Target, a DUF4402 domain-containing protein from Pseudomonadota: MKSVVVALIALFTLHLAYNASSATTADISTHNSDQFYDINMEILVSGEITSKPRIILKVGGSGSIELSSDEDNYLIAVQTGSPQIESGEVLVPTSFDFTYETQGEAGKINTRMNLPLGQTVYLGSKTNMDGDVQLNASINVIAEAPKW

Starting nanobody, numbered sequentially along the chain: EVQLVESGGGLVEAGGSLRLSCVASGLTDSISNMAWFRQVPGQEREFVSHIRLSDGKTYYADSVKGRFTISRDNAKNAMYLQMNELKPDDTAVYYCAARIIDYEGGKIIMIIEFWGQGTQVTVSS

A model of the two together, with the target as the first chain:
Amino acid sequence: MKSVVVALIALFTLHLAYNASSATTADISTHNSDQFYDINMEILVSGEITSKPRIILKVGGSGSIELSSDEDNYLIAVQTGSPQIESGEVLVPTSFDFTYETQGEAGKINTRMNLPLGQTVYLGSKTNMDGDVQLNASINVIAEAPKW
Amino acid sequence: EVQLVESGGGLVEAGGSLRLSCVASGLTDSISNMAWFRQVPGQEREFVSHIRLSDGKTYYADSVKGRFTISRDNAKNAMYLQMNELKPDDTAVYYCAARIIDYEGGKIIMIIEFWGQGTQVTVSS
């Protein structure tokens, strides 16, 4: 049985000072500033999901999750921008920096893209000796921090 | 780094009692809230009870109010669910959950959720 360890890293901006440009109108940005992104990720090793990290961020916010076990160590840093509208579709500017160590091998997947809502999107993969490491994510907008 | 381990599930006759335990380890000083959820196969996970660690305030789903009691032991980093007057409808896998919540200016800016592996509770009629 493997324990998953999550370390909370304070809001961390990457080397560049800002999130992706918020090109939406002021009205859209104002409405979205009180909302959250619900970000669900999948880490796959050799085609099998080994972890499904979840982070909920204030719109435009940043954060990171570290997942550690006896065999694996994963660190995912996420930056987000305000939602943008392109051709009638809502897209969220995101940056994912995924660093892993699994089965004695280390690697990185770094991806910047505008994500559609409600769809699991392939973010990248890296070939290791014992199989590929892959990251997928989905993002949704929620009106308030989920209560229990 | 937070790990949650549930225990105390089992088979019990209707009207009986069980006490579930959830032990947290790792970066437990940062945990803001702990909760119990339950799930029947093919259904969505259902809220059961929640305790806020800052002041110990407790919350219950209507279906368990008066029968279940959530409590904690700070010295042992443990949370408990005392389940009395069990009914067959309480049969489910029970999950312990925890949240780390970051604030800025009094407002939530980030939530990370942690879940245990679950413990089976079966109530026979």
């Amino acid at each position: 049985m493997k324990s998953v360890v999550v370390a909370l890293i304070a809001l961390f901006t990457l080397h560049l000072a800002y999130n992706a440009s918020s090109a939406t109108t002021a009205d859209i940005s104002t409405h979205n500033s009180d909302q959250f992104y619900d970000i669900n990720m999948e880490i796959l090793v050799s085609g099998e999901i080994t972890s499904k990290p979840r982070i909920i961020l204030k719109v435009g916010g940043s954060g990171s999750i570290e997942l550690s076990s006896d065999e694996d160590n994963y660190l995912i840093a996420v930056q987000t921008g305000s939602p943008q509208i392109e051709s009638g579709e809502v897209l969220v500017p995101t940056s994912f920096d995924f660093t892993y160590e699994t089965q004695g091998e280390a690697g990185k997947i770094n991806t910047r893209m505008n994500l559609p809502l409600g769809q699991t999107v392939y973010l990248g993969s890296k070939t290791n000796m014992d199989g590929d490491v892959q990251l997928n994510a989905s993002i949704n907008v929620i009106a308030e921090a989920p209560k229990w | 780094e937070v790990q949650l381990v549930e225990s105390g599930g089992g088979l019990v006759e209707a009207g009986g009692s069980l006490r579930l335990s959830c032990v947290a380890s790792g970066l437990t000083d940062s945990i803001s809230n702990m909760a119990w959820f339950r799930q029947v196969p093919g259904q969505e996970r259902e809220f059961v009870s929640h305790i806020r660690l800052s002041d110990g305030k407790t919350y219950y789903a209507d279906s368990v109010k008066g029968r279940f009691t959530i409590s904690r032991d700070n010295a042992k980093n443990a949370m408990y669910l005392q389940m009395n007057e069990l009914k067959p409808d309480d049969t489910a896998v029970y999950y312990c959950a925890a949240r780390i919540i970051d604030y800025e200016g009094g407002k939530i800016i980030m939530i990370i959720e942690f879940w245990g592996q679950g413990t089976q509770v079966t109530v026979s009629s």

Every structure and binding verdict here comes from prediction, and none from measurement.

## Mutant 1: N33R/I111L

Binder Asn33, in CDR1, rests against target Trp148. Binder Ile111, in CDR3, pairs its backbone with target Ile56 and touches Ile56 and Ala145. I'd call N33R/I111L a predicted loser for binding. No reliable pose emerges, so the starting design remains the current lead. Arginine may crowd the tryptophan, or leucine may suit the strand pairing less well than a β-branched residue; I can't separate the two.

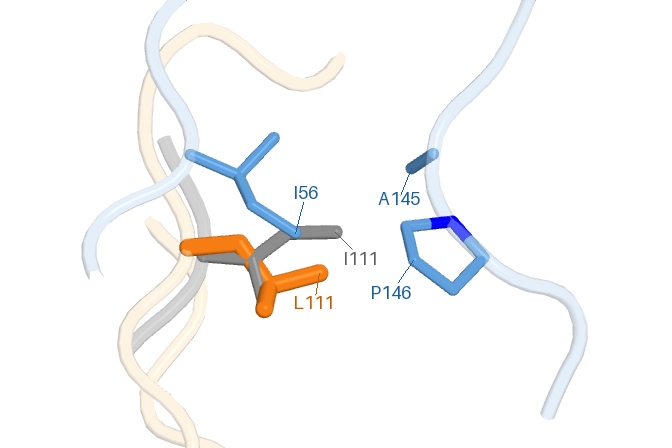
I111L near target Ile56, Ala145 and Pro146, with the old side chain gray, the new one orange and target residues blue. The close-ups each come from a single predicted structure, whose polar contacts are dashed; the description keeps to bonds found in a majority of the models.

## Mutant 2: D102M

Binder Asp102, in CDR3, has no lasting contact with the target. D102M is predicted to leave the binder about as potent as the current lead, and is not kept. Methionine finds no partner either, which probably explains the indifference, although binder Glu113 gains a hydrogen bond to target Trp148.

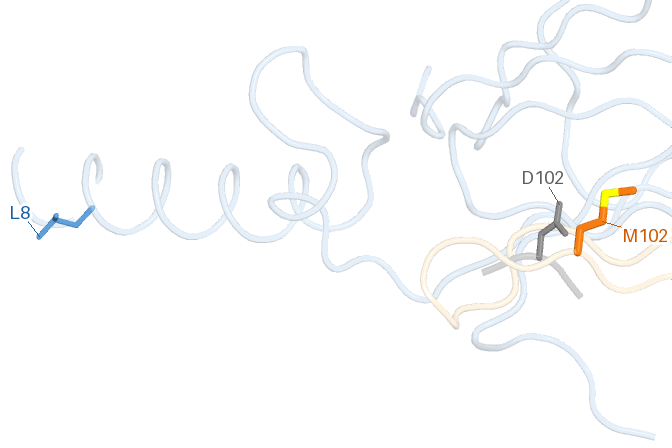
D102M, shown with target Leu8.

## Mutant 3: E113T

Binder Glu113, in CDR3, lies against target Arg54 and forms a salt bridge with it. The predicted effect of E113T on target engagement is a large reduction. The mutant cannot be placed with confidence and is dropped. Threonine is short and neutral, so losing the charge pair is the likely cause.

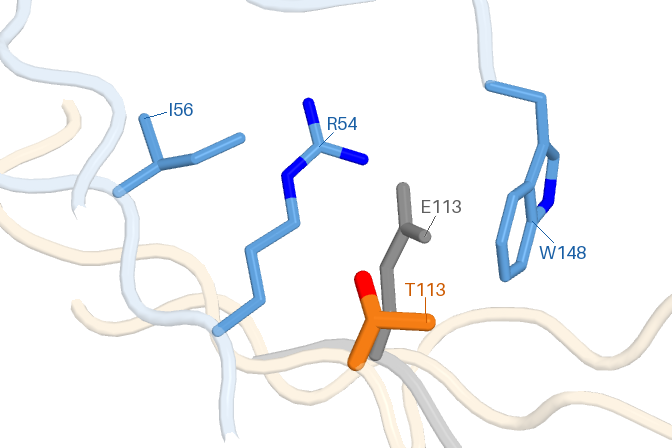
E113T, shown with target Arg54, Ile56 and Trp148.

## Mutant 4: I108F

Binder Ile108, in CDR3, makes hydrophobic contact with target Phe36 and Ala145. With I108F, the binder ends up binding far worse in the prediction, and the current lead stands. There is no trustworthy pose to inspect. The larger ring may be hard to accommodate in this particular design, but that is a guess.

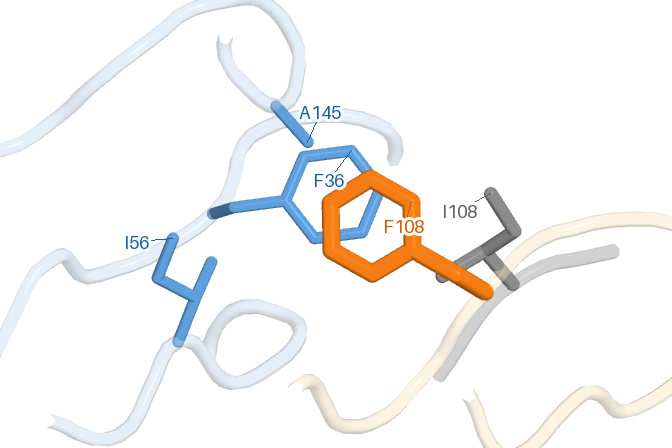
I108F, shown with target Phe36, Ile56 and Ala145.

## Mutant 5: D102N/F114V

Neither Asp102 nor Phe114 of the binder's CDR3 touches the target consistently. Think of D102N/F114V as a predicted upgrade to binding; it becomes the current lead. Asn102 still has no partner, while Val114 grazes target Ile65 and Leu67. Binder Glu113 gains a hydrogen bond to target Trp148, and binder Glu1 gains one to target Ser68 while nearing the like-charged Glu66. The benefit may be indirect, and I can't assign it to either replacement.

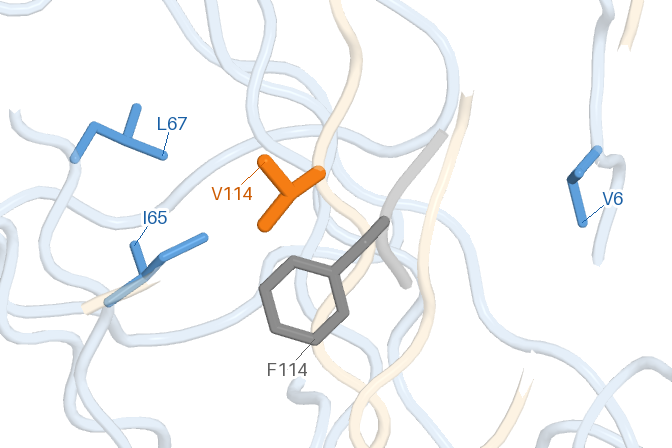
F114V, shown with target Val6, Ile65 and Leu67.

## Mutant 6: I111V/V114G

Binder Ile111 holds target Ile56 by backbone pairing and packing, and binder Val114 brushes target Ile65 and Leu67. Compared with the current lead, I111V/V114G shows a large loss of predicted affinity. It yields no credible complex and is discarded. Both replacements remove hydrophobic surface, and glycine may also loosen the CDR3 strand.

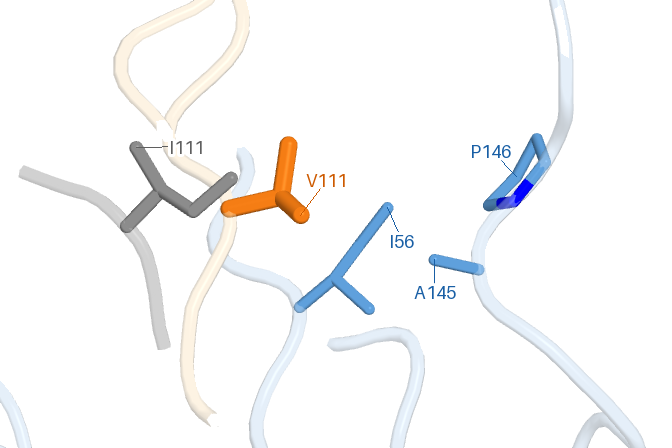
I111V, shown with target Ile56, Ala145 and Pro146.

## Mutant 7: A35F/I111L

Binder Ala35, in CDR1, sits against target Trp148, and binder Ile111 pairs with target Ile56. I'd call A35F/I111L a heavy loser for predicted binding, so the current lead holds. The pose is uncertain. Phenylalanine plausibly fills the space the tryptophan needs, but I111L has now appeared in two failing mutants and may share the blame.

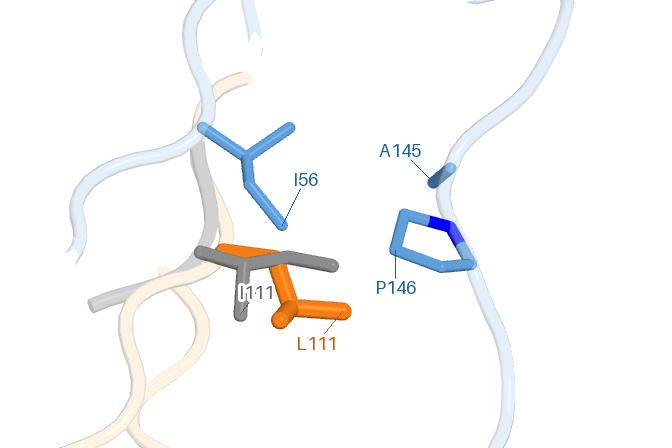
I111L laid onto the earlier design's pose, with target Ile56, Ala145 and Pro146.

## Mutant 8: I111D/I112L

Binder Ile111 lies along target Ile56, and its CDR3 neighbour Ile112 contacts target Ile65. I111D/I112L is expected to render the binder far less potent than the current lead. No dependable pose results, and neither replacement is kept. Putting a charge against a hydrophobic strand residue seems costly, though leucine's contribution is unknown.

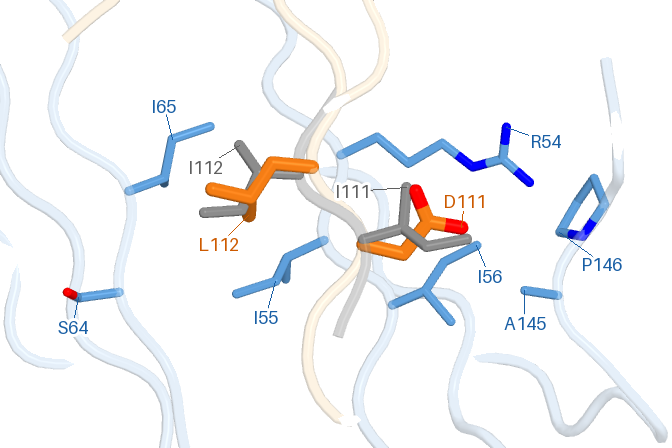
I111D/I112L, shown with target residues including Ile55, Ile56 and Ile65.

## Mutant 9: G26F/N33S

In the binder's CDR1, Gly26 has no stable contact and Asn33 leans on target Trp148. Predicted target engagement improves with G26F/N33S, making this the current lead. The pose shifts: Phe26 settles against target Leu67 and Ser68, while Ser33 still meets Trp148. Binder Val2 also reaches target Leu67, and binder Glu1 leaves target Glu66 and Ser68 for Thr50 and Asp72. Added hydrophobic contact and relief of charge repulsion could both help, but neither replacement is tested alone.

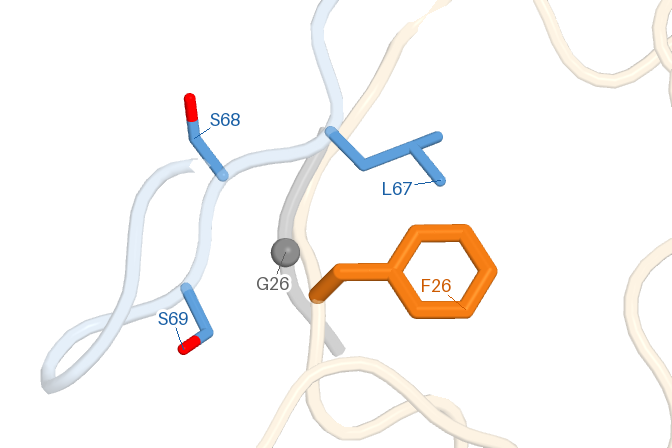
G26F, with the old binder laid onto the new pose beside target Leu67, Ser68 and Ser69.

## Mutant 10: M110H

Binder Met110, in CDR3, lies across target Ile55, Leu57 and Gly63. As for M110H, the modelled binder ends up binding worse, so methionine stays. Histidine retains Leu57 and Gly63 but loses Ile55. Binder Ile100 and Ile108 also let go of target Ile65 and Ala145, respectively. A rigid, polar ring probably follows this greasy surface less well than a flexible chain.

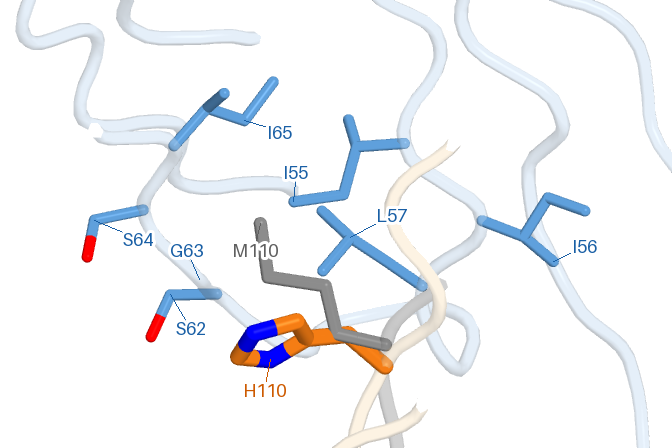
M110H, shown with target residues including Ile55, Leu57 and Gly63.

## Mutant 11: L27I

Binder Leu27, in CDR1, shares a backbone hydrogen bond with target Ser68. Think of L27I as neutral for predicted binding; it is not carried forward. The bond survives, although binder Ile100 loses touch with target Ile65. A main-chain interaction presumably cares little which of these similar side chains is attached.

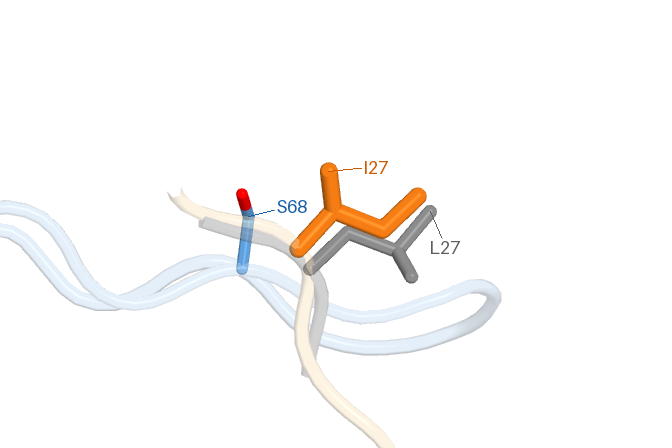
L27I, shown with target Ser68.

## Mutant 12: E113Y

Binder Glu113 now touches target Arg54 and Trp148, with backbone pairing and a salt bridge to the first and a hydrogen bond to the second. Against the current lead, E113Y shows a steep loss of computed affinity and is dropped. Tyrosine keeps the backbone pairing and spreads onto target Ile56 and Pro146, but forfeits the salt bridge and the hydrogen bond to Trp148. Extra packing apparently cannot replace the carboxylate, consistent with E113T.

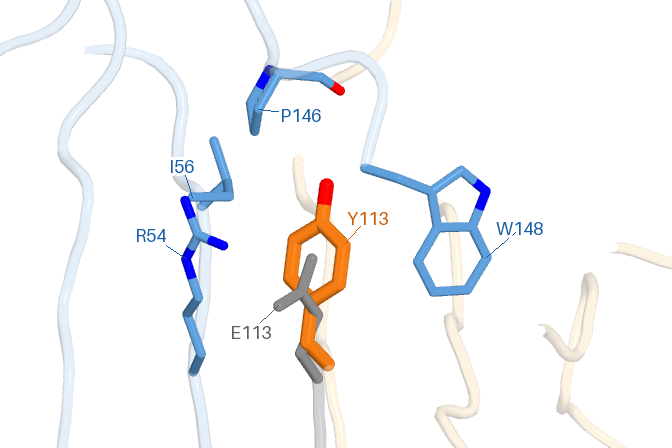
E113Y, shown with target Arg54, Ile56, Pro146 and Trp148.

## Mutant 13: V114F

Binder Val114 only skims target Leu67, and this replacement restores the starting residue. I'd call V114F a predicted winner for binding, and it becomes the current lead. Phe114 presses against target Pro53 and Leu67, which seems to outweigh contacts lost by binder Glu1 and Ile100. The same ring had no steady partner at the start, so the intervening pose shift may have brought this patch within reach.

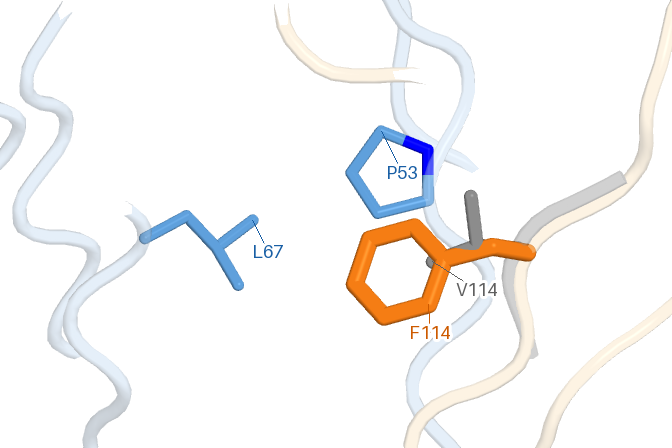
V114F, with the old binder laid onto the new pose beside target Pro53 and Leu67.

## Mutant 14: R99D/I112L

Binder Arg99, in CDR3, flanks target Trp148 and hydrogen-bonds to the Pro146 backbone, despite lying near the positive target Arg54. Binder Ile112 contacts target Ile65. R99D/I112L is predicted to make the binder much less potent, and the current lead stays. No convincing pose forms. Aspartate might complement Arg54, but it lacks arginine's reach and hydrogen-bond donors. I112L, again untested alone, could also be responsible.

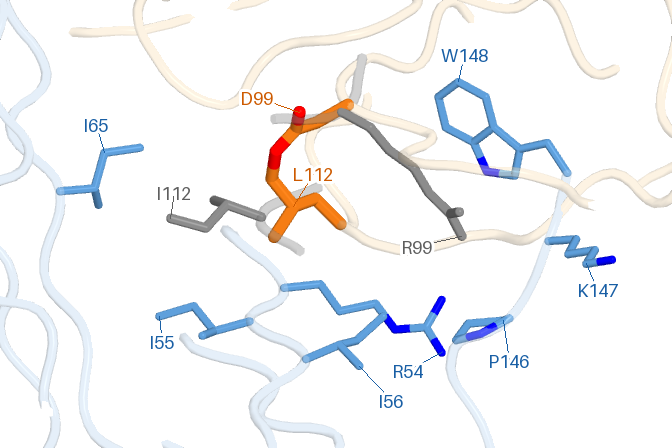
R99D/I112L laid onto the earlier design's pose, with target residues including Arg54, Ile65, Pro146 and Trp148.

## Mutant 15: I112E

Binder Ile112 rests on Ile65, in a target strand. The computed effect of I112E is reduced engagement relative to the current lead, so isoleucine is retained. Glutamate still touches Ile65, but the pose moves and binder Val2 loses target Ser51, Leu67 and Tyr74. A charge on this hydrophobic spot may disturb the seating as far away as the binder's N-terminus.

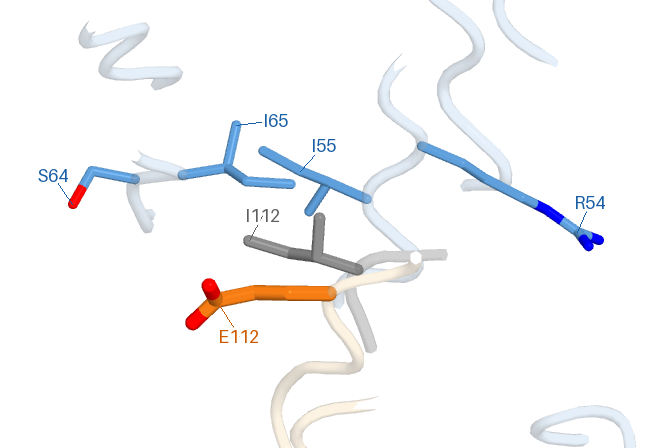
I112E, shown with target Arg54, Ile55, Ser64 and Ile65.

## Mutant 16: S33A/E113Y

Binder Ser33 lightly touches target Trp148, while binder Glu113 bonds to both target Arg54 and Trp148. With S33A/E113Y, predicted binding ends up far worse, and neither replacement is kept. In a shifted pose, Ala33 meets Trp148, and Tyr113 packs broadly and hydrogen-bonds to the Trp148 backbone. The salt bridge is gone, as is the bond from binder Arg99 to target Pro146. Since E113Y alone was very damaging, it is the likelier cause.

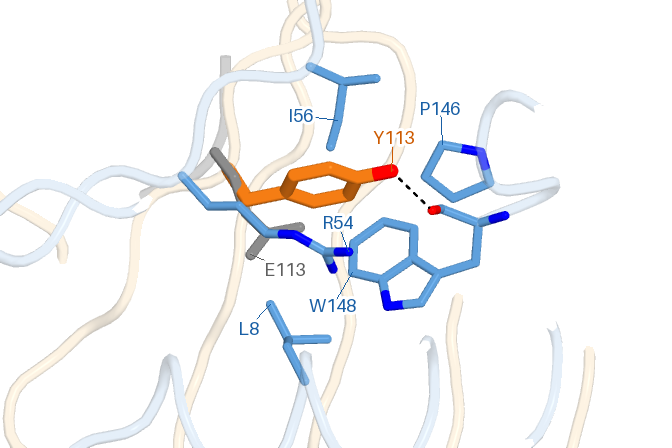
E113Y, with the old binder laid onto the new pose near target Arg54, Ile56, Pro146 and Trp148.

## Mutant 17: I108F

Binder Ile108 still contacts target Phe36 and Ala145. Think of I108F here as an upgrade to modelled binding, and it is kept. Phe108 lies against target Phe36 and Lys58, giving up Ala145. Binder Ile109 loses its backbone bond to Lys58, but binder Gln3 gains bonds to the backbone of target Ile49 and Thr50, and binder Arg99 no longer sits close to target Arg54. An aromatic ring plausibly suits a neighbouring ring and a lysine's aliphatic stem. The same replacement failed badly in mutant 4, so its value appears to depend on the replacements acquired since.

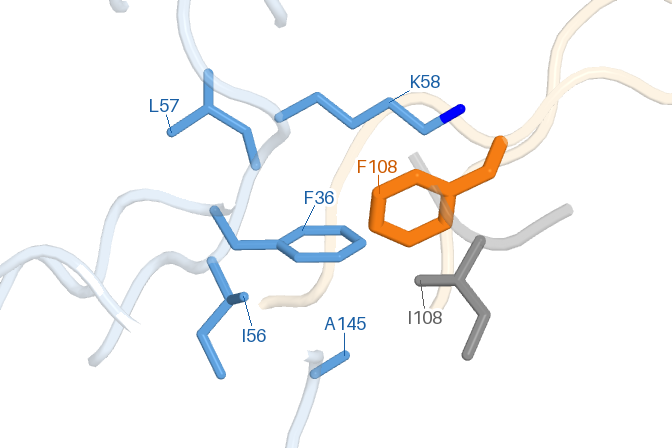
I108F, shown with target Phe36, Ile56, Leu57, Lys58 and Ala145.

## What the target wants

The best design is mutant 17, which carries G26F/N33S/D102N/I108F, has a confidently modelled interface and is predicted to bind far better than the start.

Final sequence: EVQLVESGGGLVEAGGSLRLSCVASFLTDSISSMAWFRQVPGQEREFVSHIRLSDGKTYYADSVKGRFTISRDNAKNAMYLQMNELKPDDTAVYYCAARIINYEGGKFIMIIEFWGQGTQVTVSS

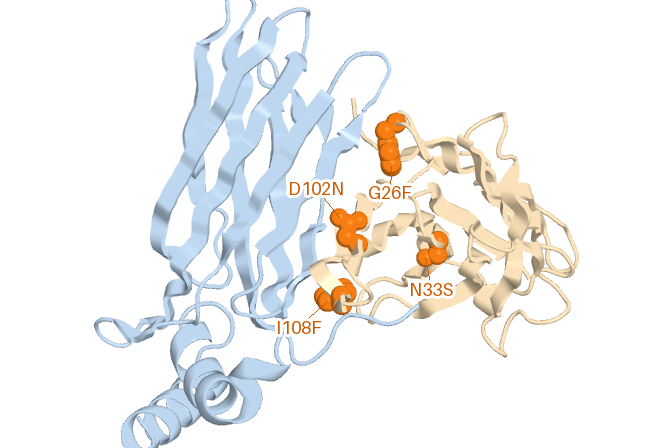
The whole final complex, with the target pale blue, the binder pale orange and side chains that differ from the start as orange spheres.

The predictions favor a CDR3 that pairs with a target strand, through the backbones of binder Ile111 and Glu113 against target Ile56 and Arg54. The clearest side-chain preference is glutamate at 113, which links target Arg54 and Trp148. Beside it, hydrophobic binder Met110 and Ile112 cover target Ile55, Leu57 and Ile65.

They also favor a pocket for target Trp148, lined by small binder residues at 33, 35 and 97 together with Phe37, His50 and Arg99. In the final pose, phenylalanine is preferred at binder 108, against target Phe36 and Lys58, and at 114, against target Pro53 and Leu67, though both preferences depend on context. The binder's N-terminus, Leu27 backbone and Asn102 add hydrogen bonds. Binder Phe26 arrived with an improvement but is not among the final contacts.

The predictions argue against removing the charge at binder 113 or placing polar residues at 110 or 112. Bulk at 33 or 35, aspartate at 99, glycine at 114 and replacing Ile111 also look risky, although each was tried only alongside another replacement.